# A minibinder on the strand edge of a helix-turn-helix regulator

Near the C-terminus of a helix-turn-helix transcriptional regulator from Eubacteriales, a β-strand offers its backbone edge beside a patch of hydrophobic side chains. A 73-residue minibinder covers this surface. All structures and outcomes here are computed predictions, untested at the bench.

Target: MLGNDTAFTLKTSYDRKRAIKMFLDNLSTSVLKLCDTRRLSYEAASERCDLSSRYFADIARGKTAPTILTLEKLCVGFDLTPNDLLIPSELWREMAFREPMPVTHIRCFHFFHGLTGFPVCPQCGRTLEREYQPYCDRCGQCLDWKGFSKATIILPQK

Starting binder: SEKEYNLIVDEFAFLAREFDRIVERKGYESFLDSKGHFSYKTLKRIGRDLAKETGVPESKIKAFVDLIYDSQQ

The binder's first strand and the residues just after it form backbone hydrogen bonds along the target from Ser149 to Gln157. From the binder's helices, Phe12 and Leu67 reach the patch formed by target Leu115, Ile153 and Leu155. Residues numbered above 73 always belong to the target, and all mutations are in the binder. Each mutant is made from, and compared with, the best design so far, called the working design.

## The loop into the first helix and the end of the third

The first mutant, p.Asp10Leu with p.Ser71Leu, is predicted to be damaging. Asp10 originally shares a backbone hydrogen bond with Ser149, and Ser71 rests against Leu155. The mutant cannot be placed reliably on the target, and neither leucine can be singled out as the cause.

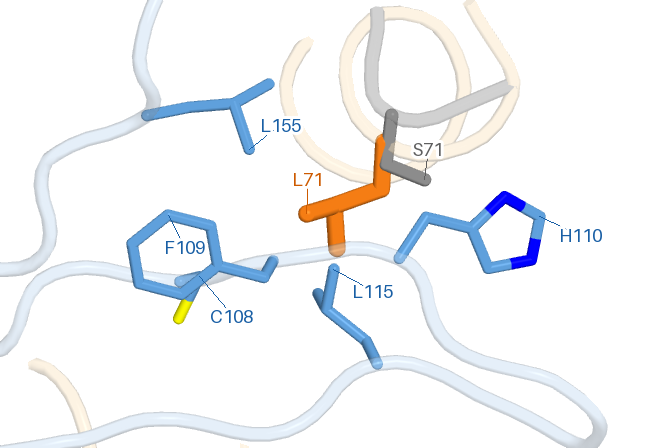
The p.Ser71Leu mutant overlaid on the earlier pose, with the old side chain gray, the new one orange and target Cys108, Phe109, His110, Leu115 and Leu155 blue. Dashes in these pictures mark polar contacts in a single prediction; the description keeps to bonds found in a majority of the models.

The loop mutation p.Ile8Thr is predicted to be advantageous and enters the working design. Both side chains lie against Lys150, but the smaller, polar threonine may suit that charged neighbour better. Further along the binder, Glu4 gains a hydrogen bond to His105.

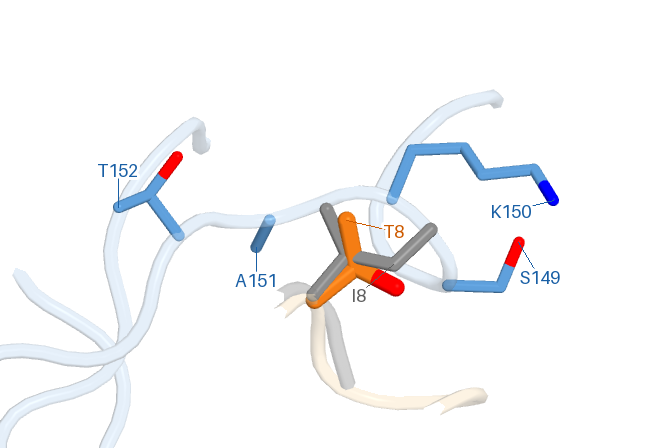
The p.Ile8Thr site with target Ser149, Lys150, Ala151 and Thr152.

Together, p.Asp10Asn and p.Lys35Arg are predicted to be damaging. In the working design, Asp10 forms a salt bridge with Lys150. Neutral asparagine loses it while keeping the Ser149 contacts, and binder Val9 and Ser71 lose some packing. Position 35 has no lasting target contact either way, so the missing charge is the likelier cause.

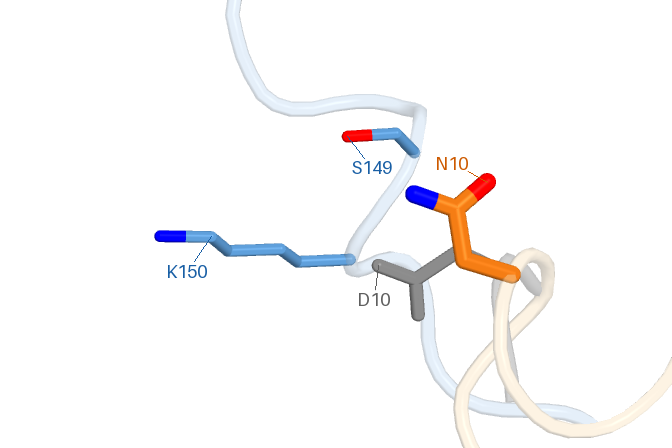
The p.Asp10Asn site beside target Ser149 and Lys150.

The pair p.Glu4Asn and p.Ser71Glu is predicted to be strongly damaging. Beforehand, Glu4 bonds to His105 and touches Thr152 and Ile154, while Ser71 sits against His110, Leu115 and Leu155. A shorter reach at position 4 or a charge near the leucines could be responsible, but no dependable complex emerges to show which.

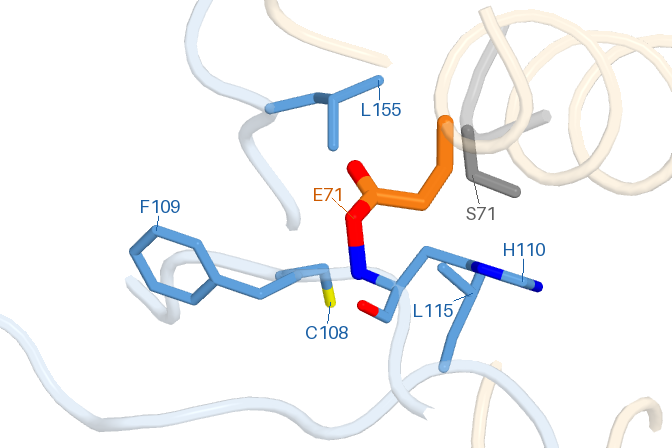
The p.Ser71Glu site with target Cys108, Phe109, His110, Leu115 and Leu155.

## The second helix and the paired strand

The charge reversal p.Lys52Glu is predicted to be tolerated, leaving the design about level, and is not carried forward. Neither residue engages the target steadily from the second helix, which probably explains the indifference.

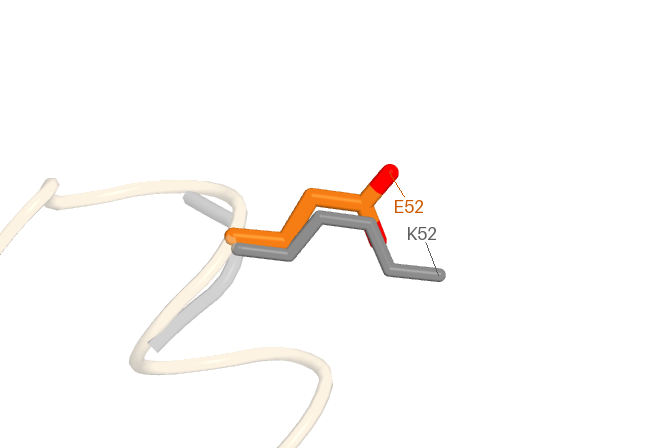
The p.Lys52Glu site, with no target residue near enough to draw.

In the strand, p.Glu4Ile with p.Tyr5Thr is predicted to be severely damaging. Ile4 cannot make the His105 hydrogen bond and only grazes the target strand. Thr5 keeps tyrosine's backbone bond to Ile153 and its contact with Leu155, even adding a hydrogen bond. Binder Glu2, Leu7 and Ser71 all lose packing, however, suggesting a generally looser fit.

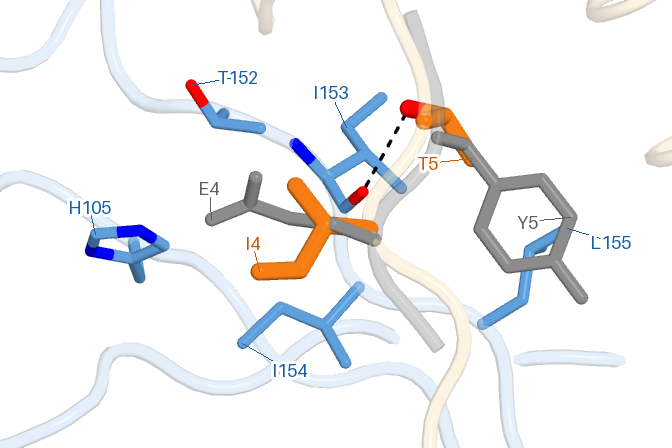
The p.Tyr5Thr and p.Glu4Ile sites with target His105 and Thr152 through Leu155.

On its own, p.Tyr5Met is predicted to be highly damaging. Tyr5 pairs with the Ile153 backbone and leans on Leu155, whereas the methionine mutant has no trustworthy placement. A flexible hydrophobic chain seems a poor substitute for the rigid ring.

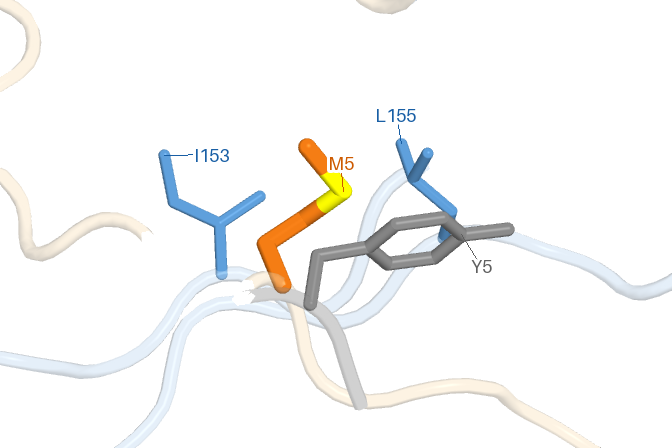
The p.Tyr5Met site beside target Ile153 and Leu155.

Combining p.Val9Asn with p.Gln72Glu is predicted to be advantageous, and both join the working design. Asn9 retains valine's contacts with Ile106 and Ser149 and its backbone bond to Ala151, while bringing a polar amide near the target loop. Glu72 reaches His110, where glutamine had no steady partner. Either mutation could account for the gain, which comes despite binder Leu7 losing its packing against Ile153.

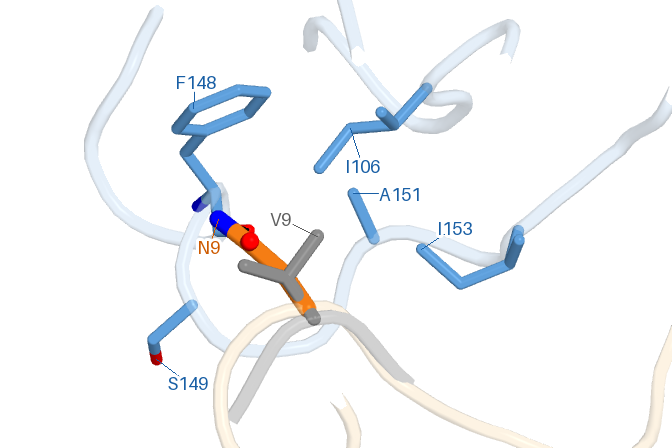
The p.Val9Asn site with target Ile106, Phe148, Ser149, Ala151 and Ile153.

The mutation p.Lys3Gln is predicted to be strongly damaging. The backbone bond to Leu155 survives, but lysine's contact with Gln157 disappears. Length or charge may matter here, though so small a change in contacts does not fully explain so large an effect.

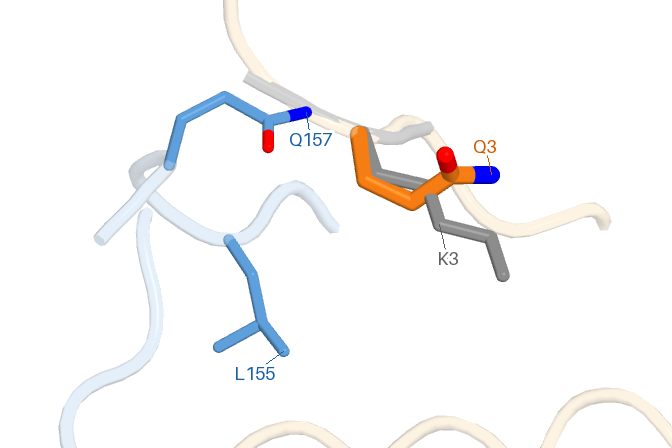
The p.Lys3Gln site beside target Leu155 and Gln157.

## The hydrophobic patch

In the third helix, p.Leu67Phe is predicted to be severely damaging. Phenylalanine keeps leucine's contacts with Leu115, Ile153 and Leu155 and adds Cys108. Binder Glu2 also picks up Leu155, while Glu72 loses His110. The bulkier ring may disturb how the helix sits: touching more residues need not mean fitting better.

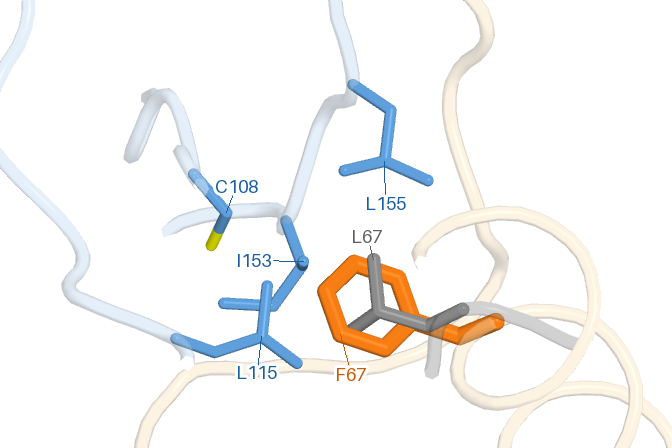
The p.Leu67Phe site among target Cys108, Leu115, Ile153 and Leu155.

The mutant carrying p.Phe12Arg and p.Asp70Leu is predicted to be highly damaging and yields no reliable complex. Phe12 normally covers Leu115 and Ile153, while Asp70 only brushes Leu155. Putting a charge on the hydrophobic patch is the more plausible culprit, although the two mutations are not separated.

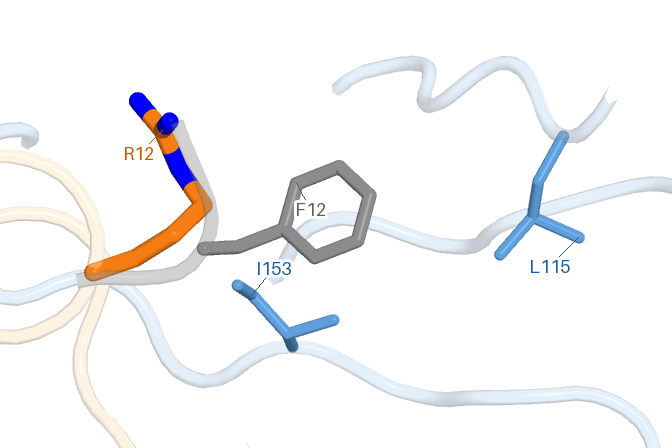
The p.Phe12Arg site with target Leu115 and Ile153.

The substitution p.Leu67Ser is predicted to be strongly damaging. The binder's placement becomes uncertain, presumably because small, polar serine cannot cover Leu115, Ile153 and Leu155 as leucine does. Taken with the phenylalanine result, this suggests that position 67 needs a hydrophobic side chain of a particular size.

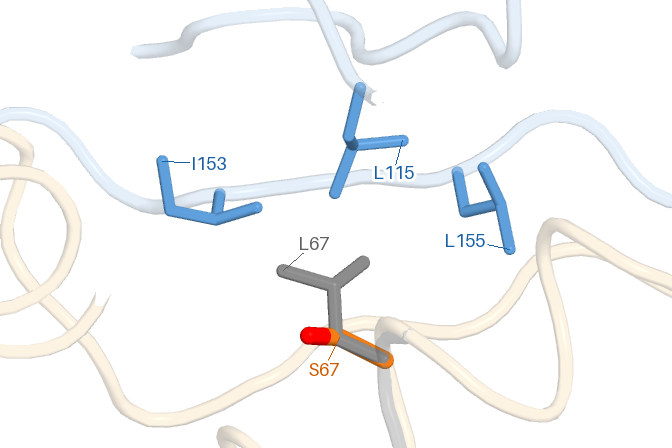
The p.Leu67Ser mutant overlaid on the earlier pose, with target Leu115, Ile153 and Leu155.

## The start of the strand

The neighbouring mutations p.Lys3Leu and p.Glu4Ile are predicted to be damaging. Leu3 preserves lysine's contacts and adds packing against Leu155, and binder Ser1 and Glu2 gain contacts too. Ile4, however, gives up His105 and Thr152 and keeps only Ile154. Those losses, or the removal of two charges, may outweigh the gains.

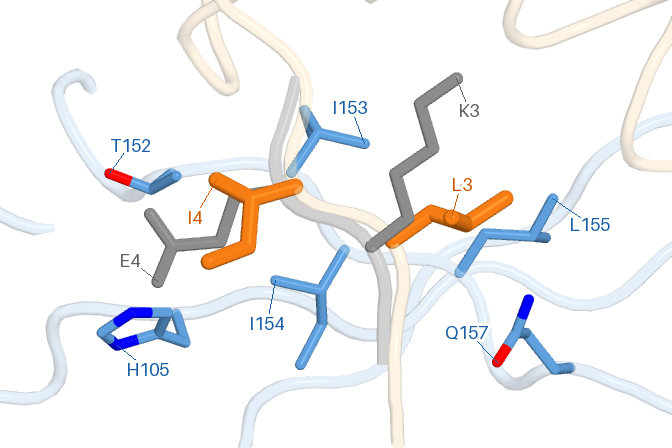
The p.Lys3Leu and p.Glu4Ile sites with target His105, Thr152 through Leu155, and Gln157.

Alone, p.Lys3Leu is predicted to be severely damaging. Leu3 now keeps only the backbone bond to Leu155, and binder Ser1 loses its backbone bond to Gln157, although Leu7 regains its packing against Ile153. As with glutamine at position 3, a looser hold on Gln157 may be the cost. The double mutant keeps that hold and suffers less, so the effect of one mutation appears to depend on its neighbour.

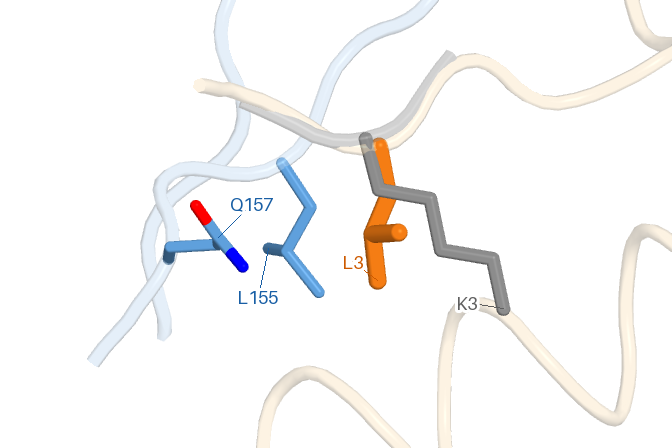
The p.Lys3Leu site beside target Leu155 and Gln157.

## The first helix and the residues leading into it

Pairing p.Glu2Asp with p.Ala13Arg is predicted to be advantageous, and the working design takes both. The shorter Asp2 keeps the Arg107 salt bridge and the Ile154 contact but no longer reaches Pro156. Arg13 forms a new salt bridge with Glu131, where alanine had no steady contact, and binder Leu7 settles back against Ile153. The added charge pair is an appealing explanation, though Asp2 may contribute.

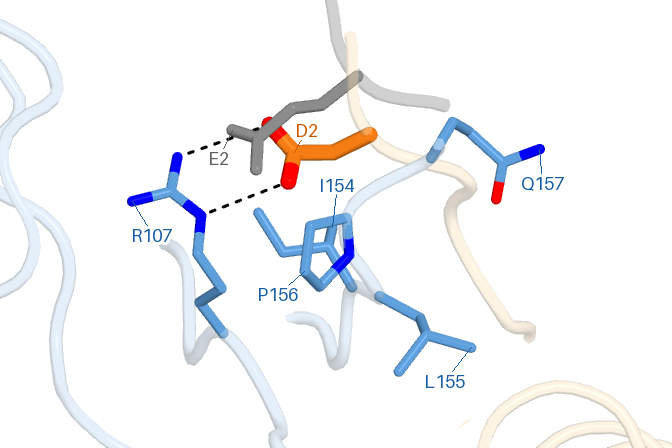
The p.Glu2Asp site with target Arg107 and Ile154 through Gln157.

The mutation p.Arg13Tyr is predicted to be damaging. Tyrosine merely skims Glu131 in place of the salt bridge, and binder Asn9 loses a hydrogen bond it makes to the Phe148 backbone in the working design. This single change supports a role for the positive charge at position 13.

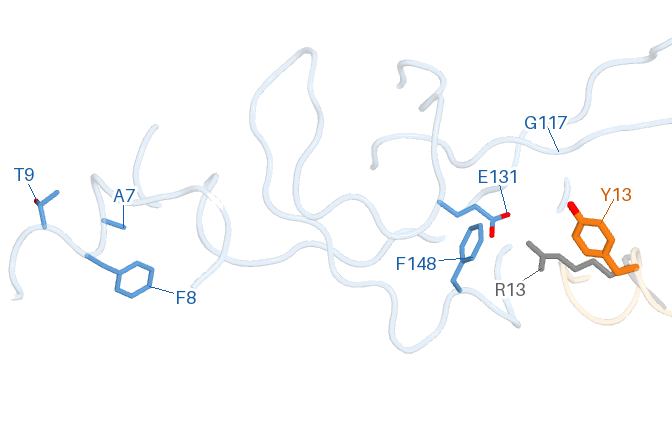
The p.Arg13Tyr site with target residues Ala7, Phe8, Thr9, Gly117, Glu131 and Phe148.

The reversion p.Thr8Ile is predicted to be highly damaging. Threonine lies against Lys150, but isoleucine now finds no stable contact, the binder shifts on the target, and Asp10 loses its salt bridge to Lys150. Threonine seems to help hold this loop in position, consistent with its earlier benefit.

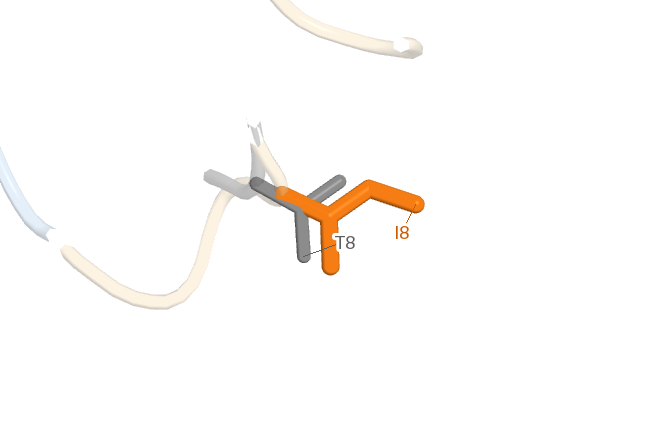
The p.Thr8Ile site with the old binder overlaid on the new pose and no target residue near enough to draw.

Introducing p.Asp2Pro and p.Phe12Pro is predicted to be strongly damaging, with no credible placement on the target. The mutations remove the acid that pairs with Arg107 and the ring that covers Leu115 and Ile153. Proline also lacks a backbone NH and could distort either the strand or the helix.

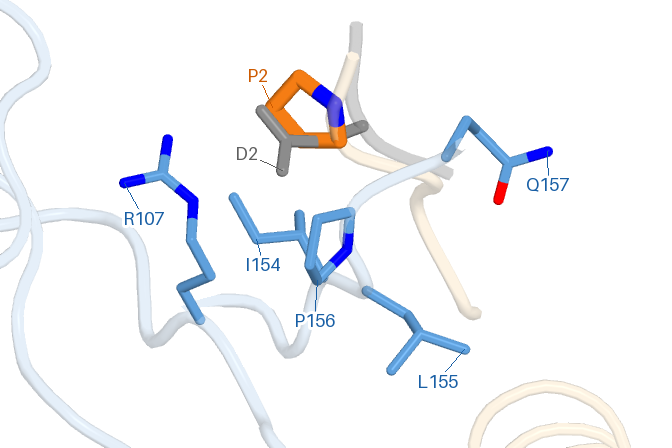
The p.Asp2Pro mutant overlaid on the earlier pose, with target Arg107 and Ile154 through Gln157.

## What this target wants from a binder

The best design overall carries p.Glu2Asp, p.Ile8Thr, p.Val9Asn, p.Ala13Arg and p.Gln72Glu. It is predicted to be far better than the start, and its interface is modelled with confidence.

Final binder: SDKEYNLTNDEFRFLAREFDRIVERKGYESFLDSKGHFSYKTLKRIGRDLAKETGVPESKIKAFVDLIYDSEQ

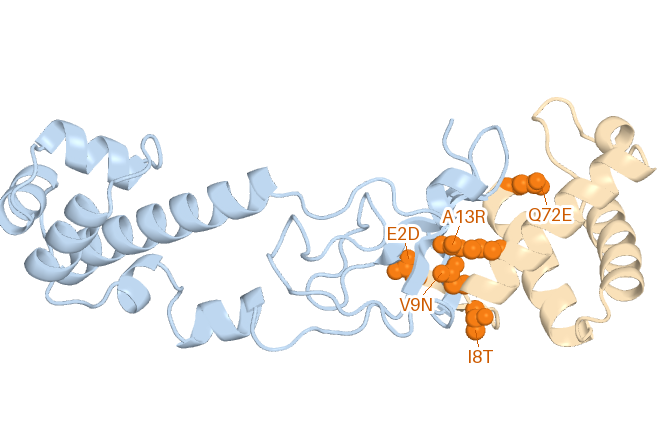
The final complex, with the target pale blue, the binder pale orange and side chains that differ from the start as orange spheres.

The predictions favor a binder whose backbone pairs with the target from Ser149 to Gln157. Along that stretch they prefer an acid at binder position 2 for Arg107, lysine at 3, glutamate at 4 for His105, and tyrosine at 5 against Leu155. Around the target's loops they favor polar residues: Thr8 and Asp10 beside Lys150, and Arg13 opposite Glu131. Asn9 fits near the Phe148 backbone, though its benefit is never separated from that of Glu72.

Over the hydrophobic patch, the favored arrangement is aromatic Phe12, medium-sized Leu67 and small Ser71, with the evidence for positions 12 and 71 coming only from double mutants. The predictions argue against resizing Leu67, replacing Lys3 or Tyr5, and removing the salt bridges. More tentatively, they discourage charges on the patch and prolines in the strand or first helix.